# Side-chain changes in a minibinder against a cupin domain

The target was a cupin domain-containing protein from Alphaproteobacteria. Its binding site lay mostly on β-strands, with a hydrophobic surface formed by phenylalanine, tyrosine and aliphatic side chains, bordered by loops and the target's N-terminal segment.

Target sequence: MKKISVPDRLSGIDPTGPDILGQFAVSGSAMVGLVHIPAGSTDHFWERHGDGDEILYVLEGRACFTALSEDGSPTVKDAAPGDLLILARNEAHQAHIQKDLRLIFITPQEGNEAWTDDPSVTPRH

Starting binder, 64 residues: MKTITIRNYRVTEDGETYTAFAFIDENGKELHVVRRTDEGAEVIAPEDFDKDLAELVGEVEIQY

Here is the predicted structure of the unmutated complex.
């Protein structure tokens, strides 16, 4: 058993990236991690996972996730504490963070892409 | 203070192996179970998760 304290791990939050907690055995490799995402920080930021679905579990905060199907049709889902979201493989997705979001992610270790629709913003992983 | 525990299982069913993740609250209630295969991840009802076929291969407890 591995015990992780969110207040302890996030007490000195640096907005430069997520905190990787370890790896879980899956079909293929996946990482389990913890992230704090400031409100409004991801409005131009898009991600896609080519090697598998991503699992998110929301600990705190509020966000709205948009995922684009292959034909470009959007699906929008609210995320609140206790919610679990599955971001499908190869679907481009974005989050609008309404209240600082803290979540656990289980993400494929390889095949991940990130980009911005605003050239002045640097993608983050 | 709240707690969530994530258990990672390897499941063998009908000769097929897949991964499951159980999300468990501080009272031991399974809030979500996610089955993950090469084709994707899906939420399944906790009552449909057969632990007799499952081997616990990882666990993390998170206090928040």

The binder laid I4, I6, F21, F23, H32 and V34 across a patch that included target F24, I55, Y57, L84 and I104. Its fifth strand paired with the target's N-terminal segment through backbone hydrogen bonds. All structures and binding outcomes described here were computed, not measured. Each variant was made from the best design so far and compared with it.

## A to Y at position 41

With A to Y at position 41, the variant was predicted to bind more weakly than the starting design. Binder A41, in the fourth strand, had made a backbone hydrogen bond to target D53 and rested against D53, I55 and I86. The variant could not be placed reliably on the target, so the cause remained unclear. Alanine stayed.

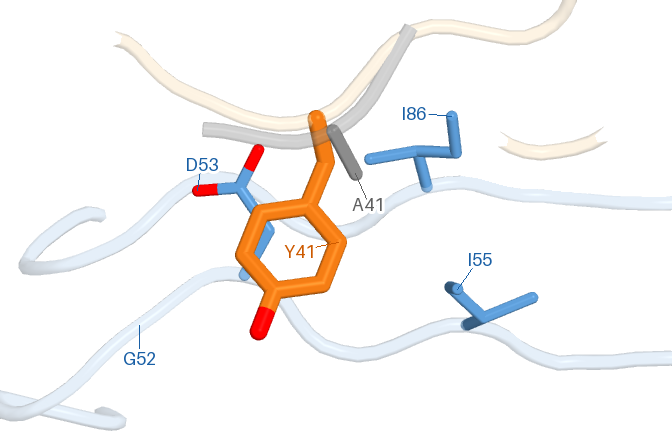
A to Y at position 41, overlaid on the earlier pose, with the old side chain in gray, the new in orange, and target G52, D53, I55 and I86 in blue. In every panel, a dashed line is a polar contact in that particular model; the description keeps to bonds found in a majority of the models.

## D to Q at position 38

The variant with D to Q at position 38 was a poorer predicted binder than the best design so far. Binder D38, in a loop, had hydrogen-bonded to target S27. The longer, uncharged glutamine may have suited that bond less well, although no dependable pose emerged to show it. Aspartate was kept.

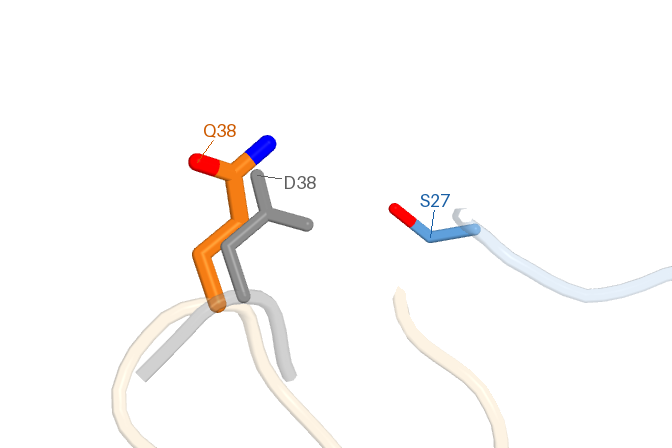
D to Q at position 38, beside target S27.

## V to I at position 60

V to I at position 60 was predicted to enhance affinity. In the binder's fifth strand, valine had touched target K2 and F24, whereas isoleucine met F24 and V32. The extra carbon probably reached further into the hydrophobic surface while preserving the β-branched shape that suits a strand. This variant became the best design so far.

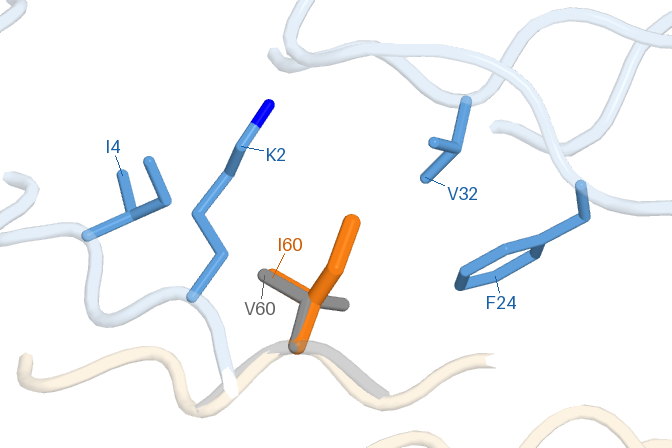
V to I at position 60, with target K2, I4, F24 and V32.

## I to A at position 6

Changing I to A at position 6 brought a large decline in predicted binding. Isoleucine, in the binder's first strand, had nestled against target F24 and I104. Alanine held no steady contact, and the binder adopted a different pose, suggesting that the larger side chain had helped fix its position. Isoleucine was retained.

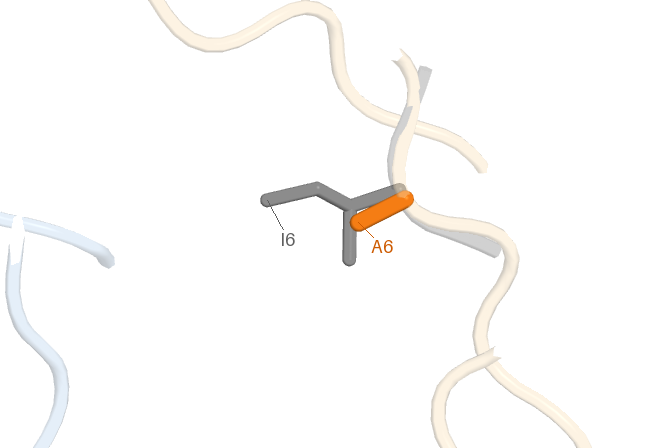
I to A at position 6, with the old binder overlaid on the new pose and no target residue near enough to draw.

## Q to E at position 63

After Q to E at position 63, the binder was expected to bind about as strongly as before. Both residues, in the fifth strand, made backbone hydrogen bonds with target I4 and V6. Those bonds do not involve the side chain, which may explain why the added charge mattered little. Glutamine stayed.

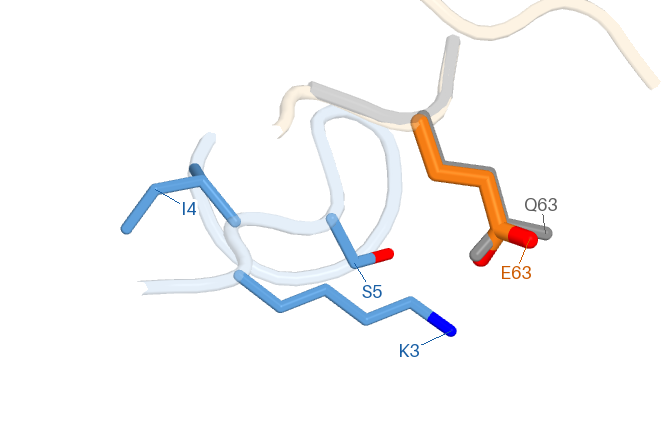
Q to E at position 63, alongside target K3, I4 and S5.

## E to G at position 42

E to G at position 42 compromised predicted affinity. Either residue only grazed target I86, but with glycine, binder F21 lost contact with target V26 and binder A41 with target I55. Glycine's flexibility may have loosened the fourth strand and disturbed nearby packing. The change was dropped.

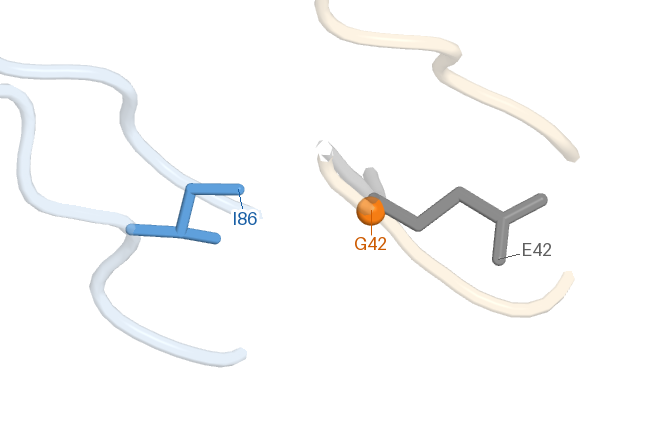
E to G at position 42, near target I86.

## H to F at position 32

With H to F at position 32, predicted binding was far weaker than for the best design so far. Histidine, in the binder's third strand, had lain against target Y57 and L84 and hydrogen-bonded to the backbone of G82. Phenylalanine keeps an aromatic ring but cannot make that bond. This was a plausible cause, though the variant had no reliable pose to inspect. Histidine remained.

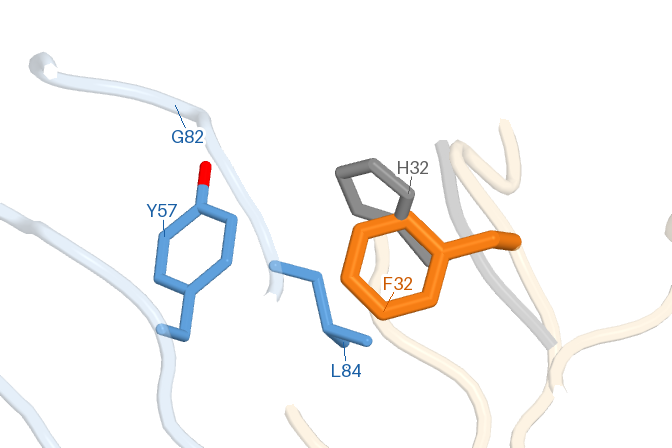
H to F at position 32, overlaid on the earlier pose, with target Y57, G82 and L84.

## R to P at position 36

The variant with R to P at position 36 was modelled as a much worse binder. Arginine, in the binder's third strand, had leaned on target V26, and the variant could not be positioned with confidence. Proline restricts the backbone and lacks an amide hydrogen, so it may have distorted the strand. It was not adopted.

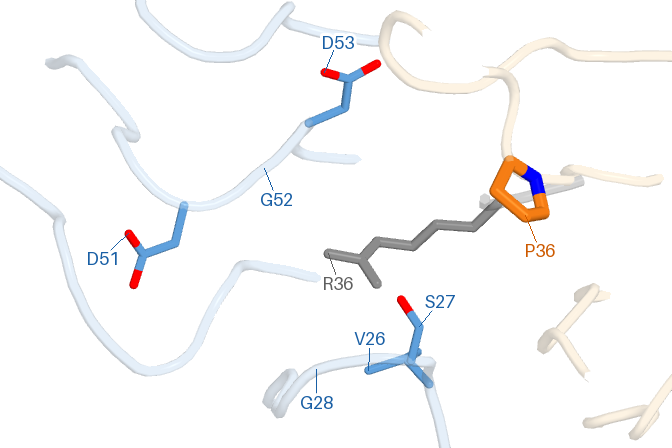
R to P at position 36, overlaid on the earlier pose, with target V26, S27, G28, D51, G52 and D53.

## E to H at position 42

E to H at position 42 was roughly neutral for predicted affinity. Histidine, like glutamate, only brushed target I86, while binder R36 gained a hydrogen bond to the backbone of target S27. Taken with the glycine result, this suggested that a side chain here supported the strand, whatever its charge. Glutamate was kept.

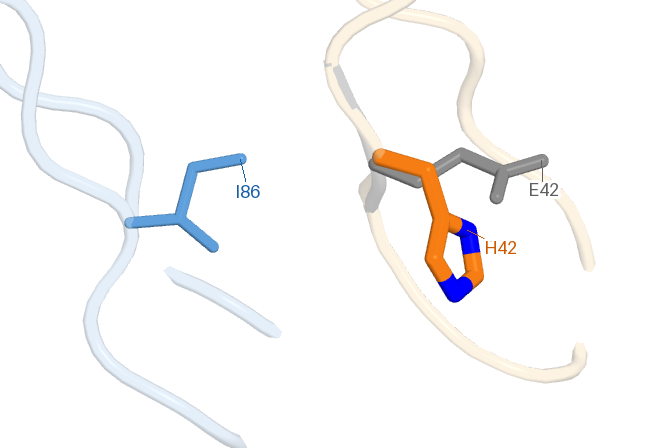
E to H at position 42, near target I86.

## R to Q at position 36

Changing R to Q at position 36 improved predicted binding. The contact with target V26 gave way to a faint one with D53, and binder A41 lost its contact with target I55, so the contacts did not explain the gain. It did suggest that proline's penalty had come from something other than the loss of arginine. This variant, carrying I60 and Q36, became the best design so far.

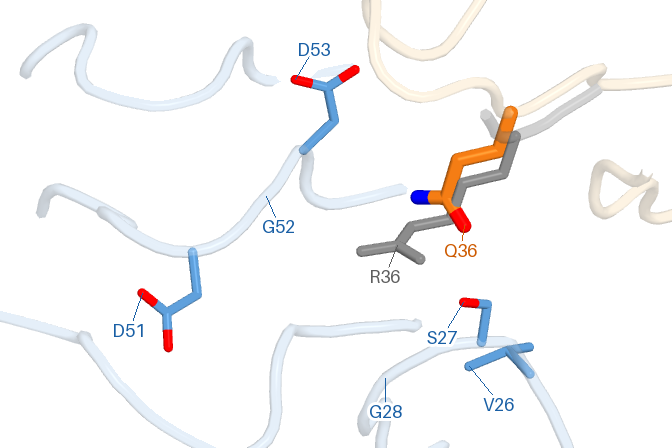
R to Q at position 36, with target V26, S27, G28, D51, G52 and D53.

## I to V at position 62

Following I to V at position 62, computed binding was about as strong as before. Both side chains reached from the binder's fifth strand to target I104, so the smaller β-branched residue apparently sufficed. Isoleucine stayed.

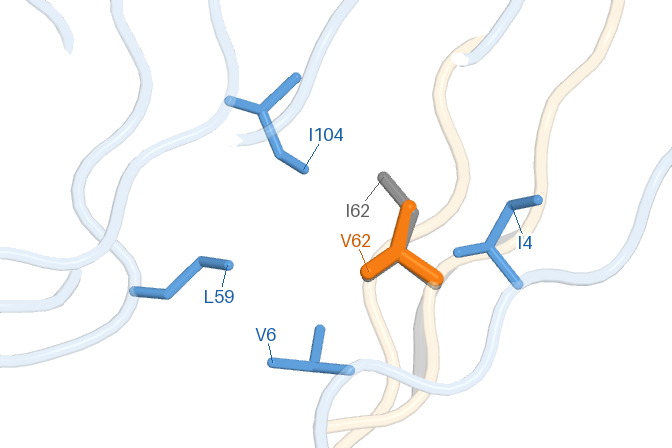
I to V at position 62, among target I4, V6, L59 and I104.

## Q to M at position 63

Q to M at position 63 left predicted affinity about the same. Methionine preserved the backbone bonds to target I4 and V6 and added a contact with S5, while binder E61 formed a salt bridge with target K3. These additions brought no clear benefit, and the change was set aside.

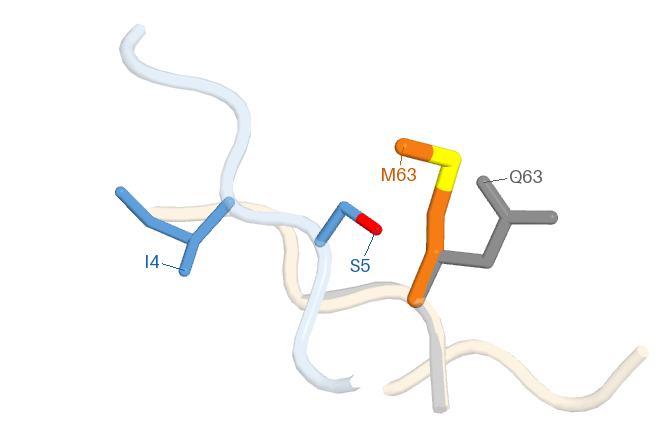
Q to M at position 63, beside target I4 and S5.

## E to P at position 59

With E to P at position 59, the variant was predicted to bind more weakly. Glutamate, in the binder's fifth strand, had touched target M1 and made a backbone hydrogen bond with K2. Proline, which cannot donate such a bond, only skimmed K2 and probably frayed the strand pairing. Binder E61 gained contact with target M1 and binder Q63 a hydrogen bond to K3, apparently without compensating. Glutamate was retained.

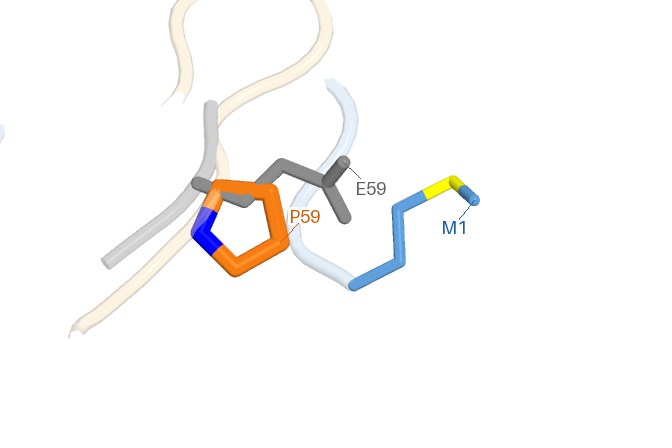
E to P at position 59, next to target M1.

## F to I at position 21

The variant with F to I at position 21 was about as good a predicted binder as the best design so far. Phenylalanine, in the binder's second strand, had spanned target F24, V26, I55 and I106. Isoleucine kept only F24 and I106, while binder T19 gained contact with target A25. A hydrophobic side chain seemed enough without the ring. Phenylalanine stayed.

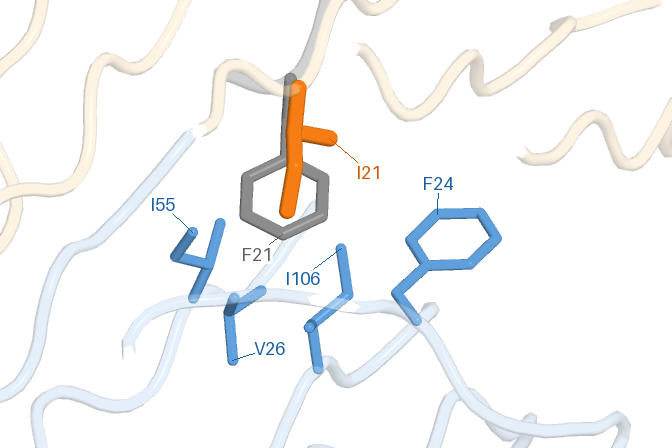
F to I at position 21, facing target F24, V26, I55 and I106.

## Q to L at position 63

Q to L at position 63 was essentially neutral in the predictions. Leucine touched target K3 and kept the backbone bonds to I4 and V6, and binder E61 gained contact with target M1. As with glutamate and methionine, the backbone appeared to do the work. Glutamine was kept.

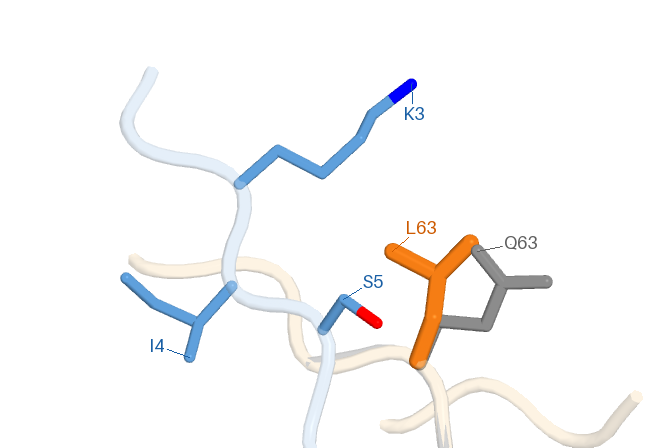
Q to L at position 63, alongside target K3, I4 and S5.

## V to A at position 43

Changing V to A at position 43 made little difference to predicted binding. Both residues, in the binder's fourth strand, had only marginal contact with target L84 and I86, so there was probably little packing to lose. Valine remained.

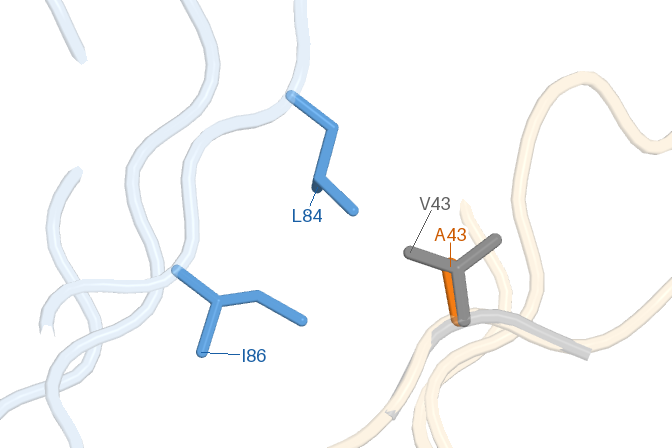
V to A at position 43, near target L84 and I86.

## I to A at position 60

After I to A at position 60, the binder was expected to bind far more weakly. Isoleucine had sat against target F24 and V32, but alanine scarcely reached K2 and F24. Binder I62 gained contact with target I4 without rescuing the variant. The order of isoleucine, then valine, then alanine suggested a hydrophobic space that needed filling. Isoleucine was retained.

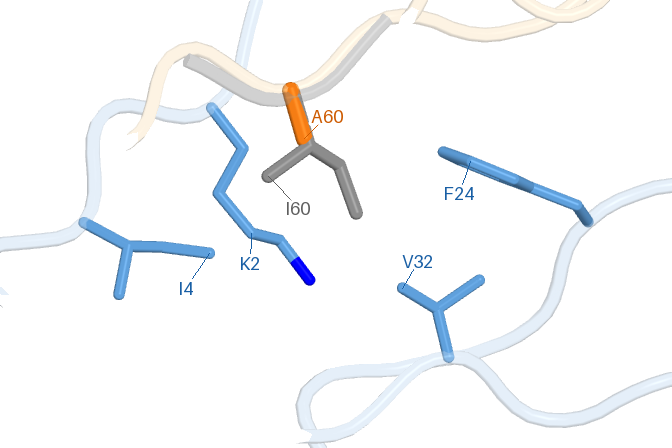
I to A at position 60, with target K2, I4, F24 and V32.

## H to E at position 32

H to E at position 32 reduced predicted affinity. Glutamate still touched target L84 but lost Y57 and the hydrogen bond to the G82 backbone. Binder I60 also shifted from target V32 toward K2, I4 and L21. Histidine probably suited this spot by combining a flat ring with a hydrogen-bond donor, which neither glutamate nor phenylalanine could do. It was kept.

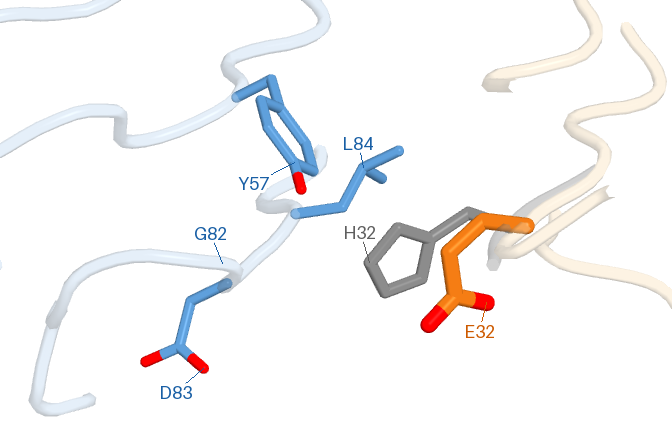
H to E at position 32, with target Y57, G82, D83 and L84.

## A to Y at position 41, alongside I60 and Q36

With A to Y at position 41, this variant was predicted to bind more tightly than the best design so far, and it was adopted. Tyrosine preserved alanine's backbone bond to target D53 and its contacts with D53 and I86, and regained I55. Binder Q36 now touched target S27 and hydrogen-bonded to its backbone.

The same change had lowered predicted binding in the starting design. Replacing the long arginine at position 36 may have made room for the ring, but position 60 also differed, and no variant separated their effects on tyrosine.

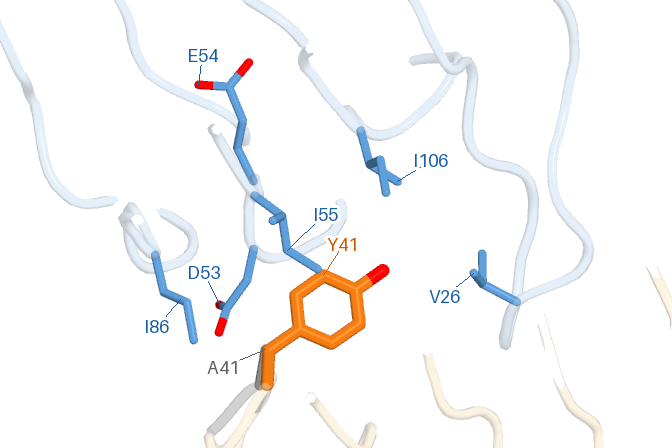
A to Y at position 41, with target V26, D53, E54, I55, I86 and I106.

## The final design

The best design overall combined V to I at position 60, R to Q at position 36 and A to Y at position 41. It was predicted to bind far better than the starting design, and its interface was modelled with confidence.

Final sequence: MKTITIRNYRVTEDGETYTAFAFIDENGKELHVVRQTDEGYEVIAPEDFDKDLAELVGEIEIQY

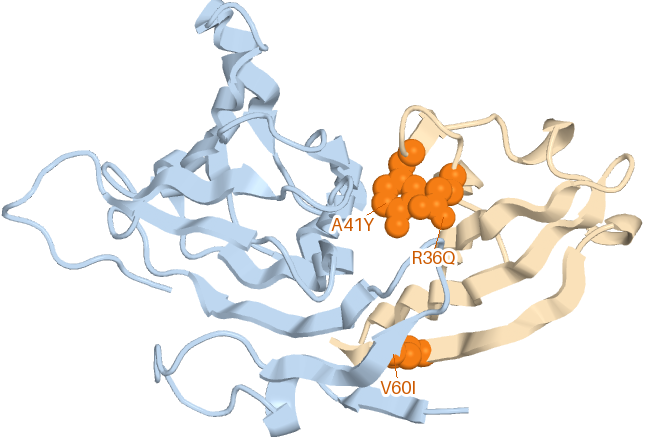
The final complex, with the target in pale blue, the binder in pale orange and the side chains that differ from the start as orange spheres.

## What the target wanted from a binder

The predictions favored substantial hydrophobic side chains around target F24, with isoleucine at binder position 6 also reaching I104 and isoleucine at position 60 reaching V32. At position 32 they favored histidine, lying against target Y57 and L84 and bonding to the G82 backbone. Near the target's loops they favored aspartate at position 38, glutamine at 36 and, once Q36 and I60 were present, tyrosine at 41 against target D53, I55 and I86.

Binder positions 21 and 62 tolerated smaller hydrophobic residues, and position 43 tolerated alanine. Position 63 accepted polar, charged and nonpolar side chains, with its backbone pairing intact. Binder I4, N8, T19, F23, V34, E61 and Y64 also contacted the target but were never varied.

The predictions disfavored alanine at positions 6 and 60, phenylalanine or glutamate at 32, and glutamine at 38. They also disfavored residues likely to unsettle a strand: proline at 36 or 59 and glycine at 42.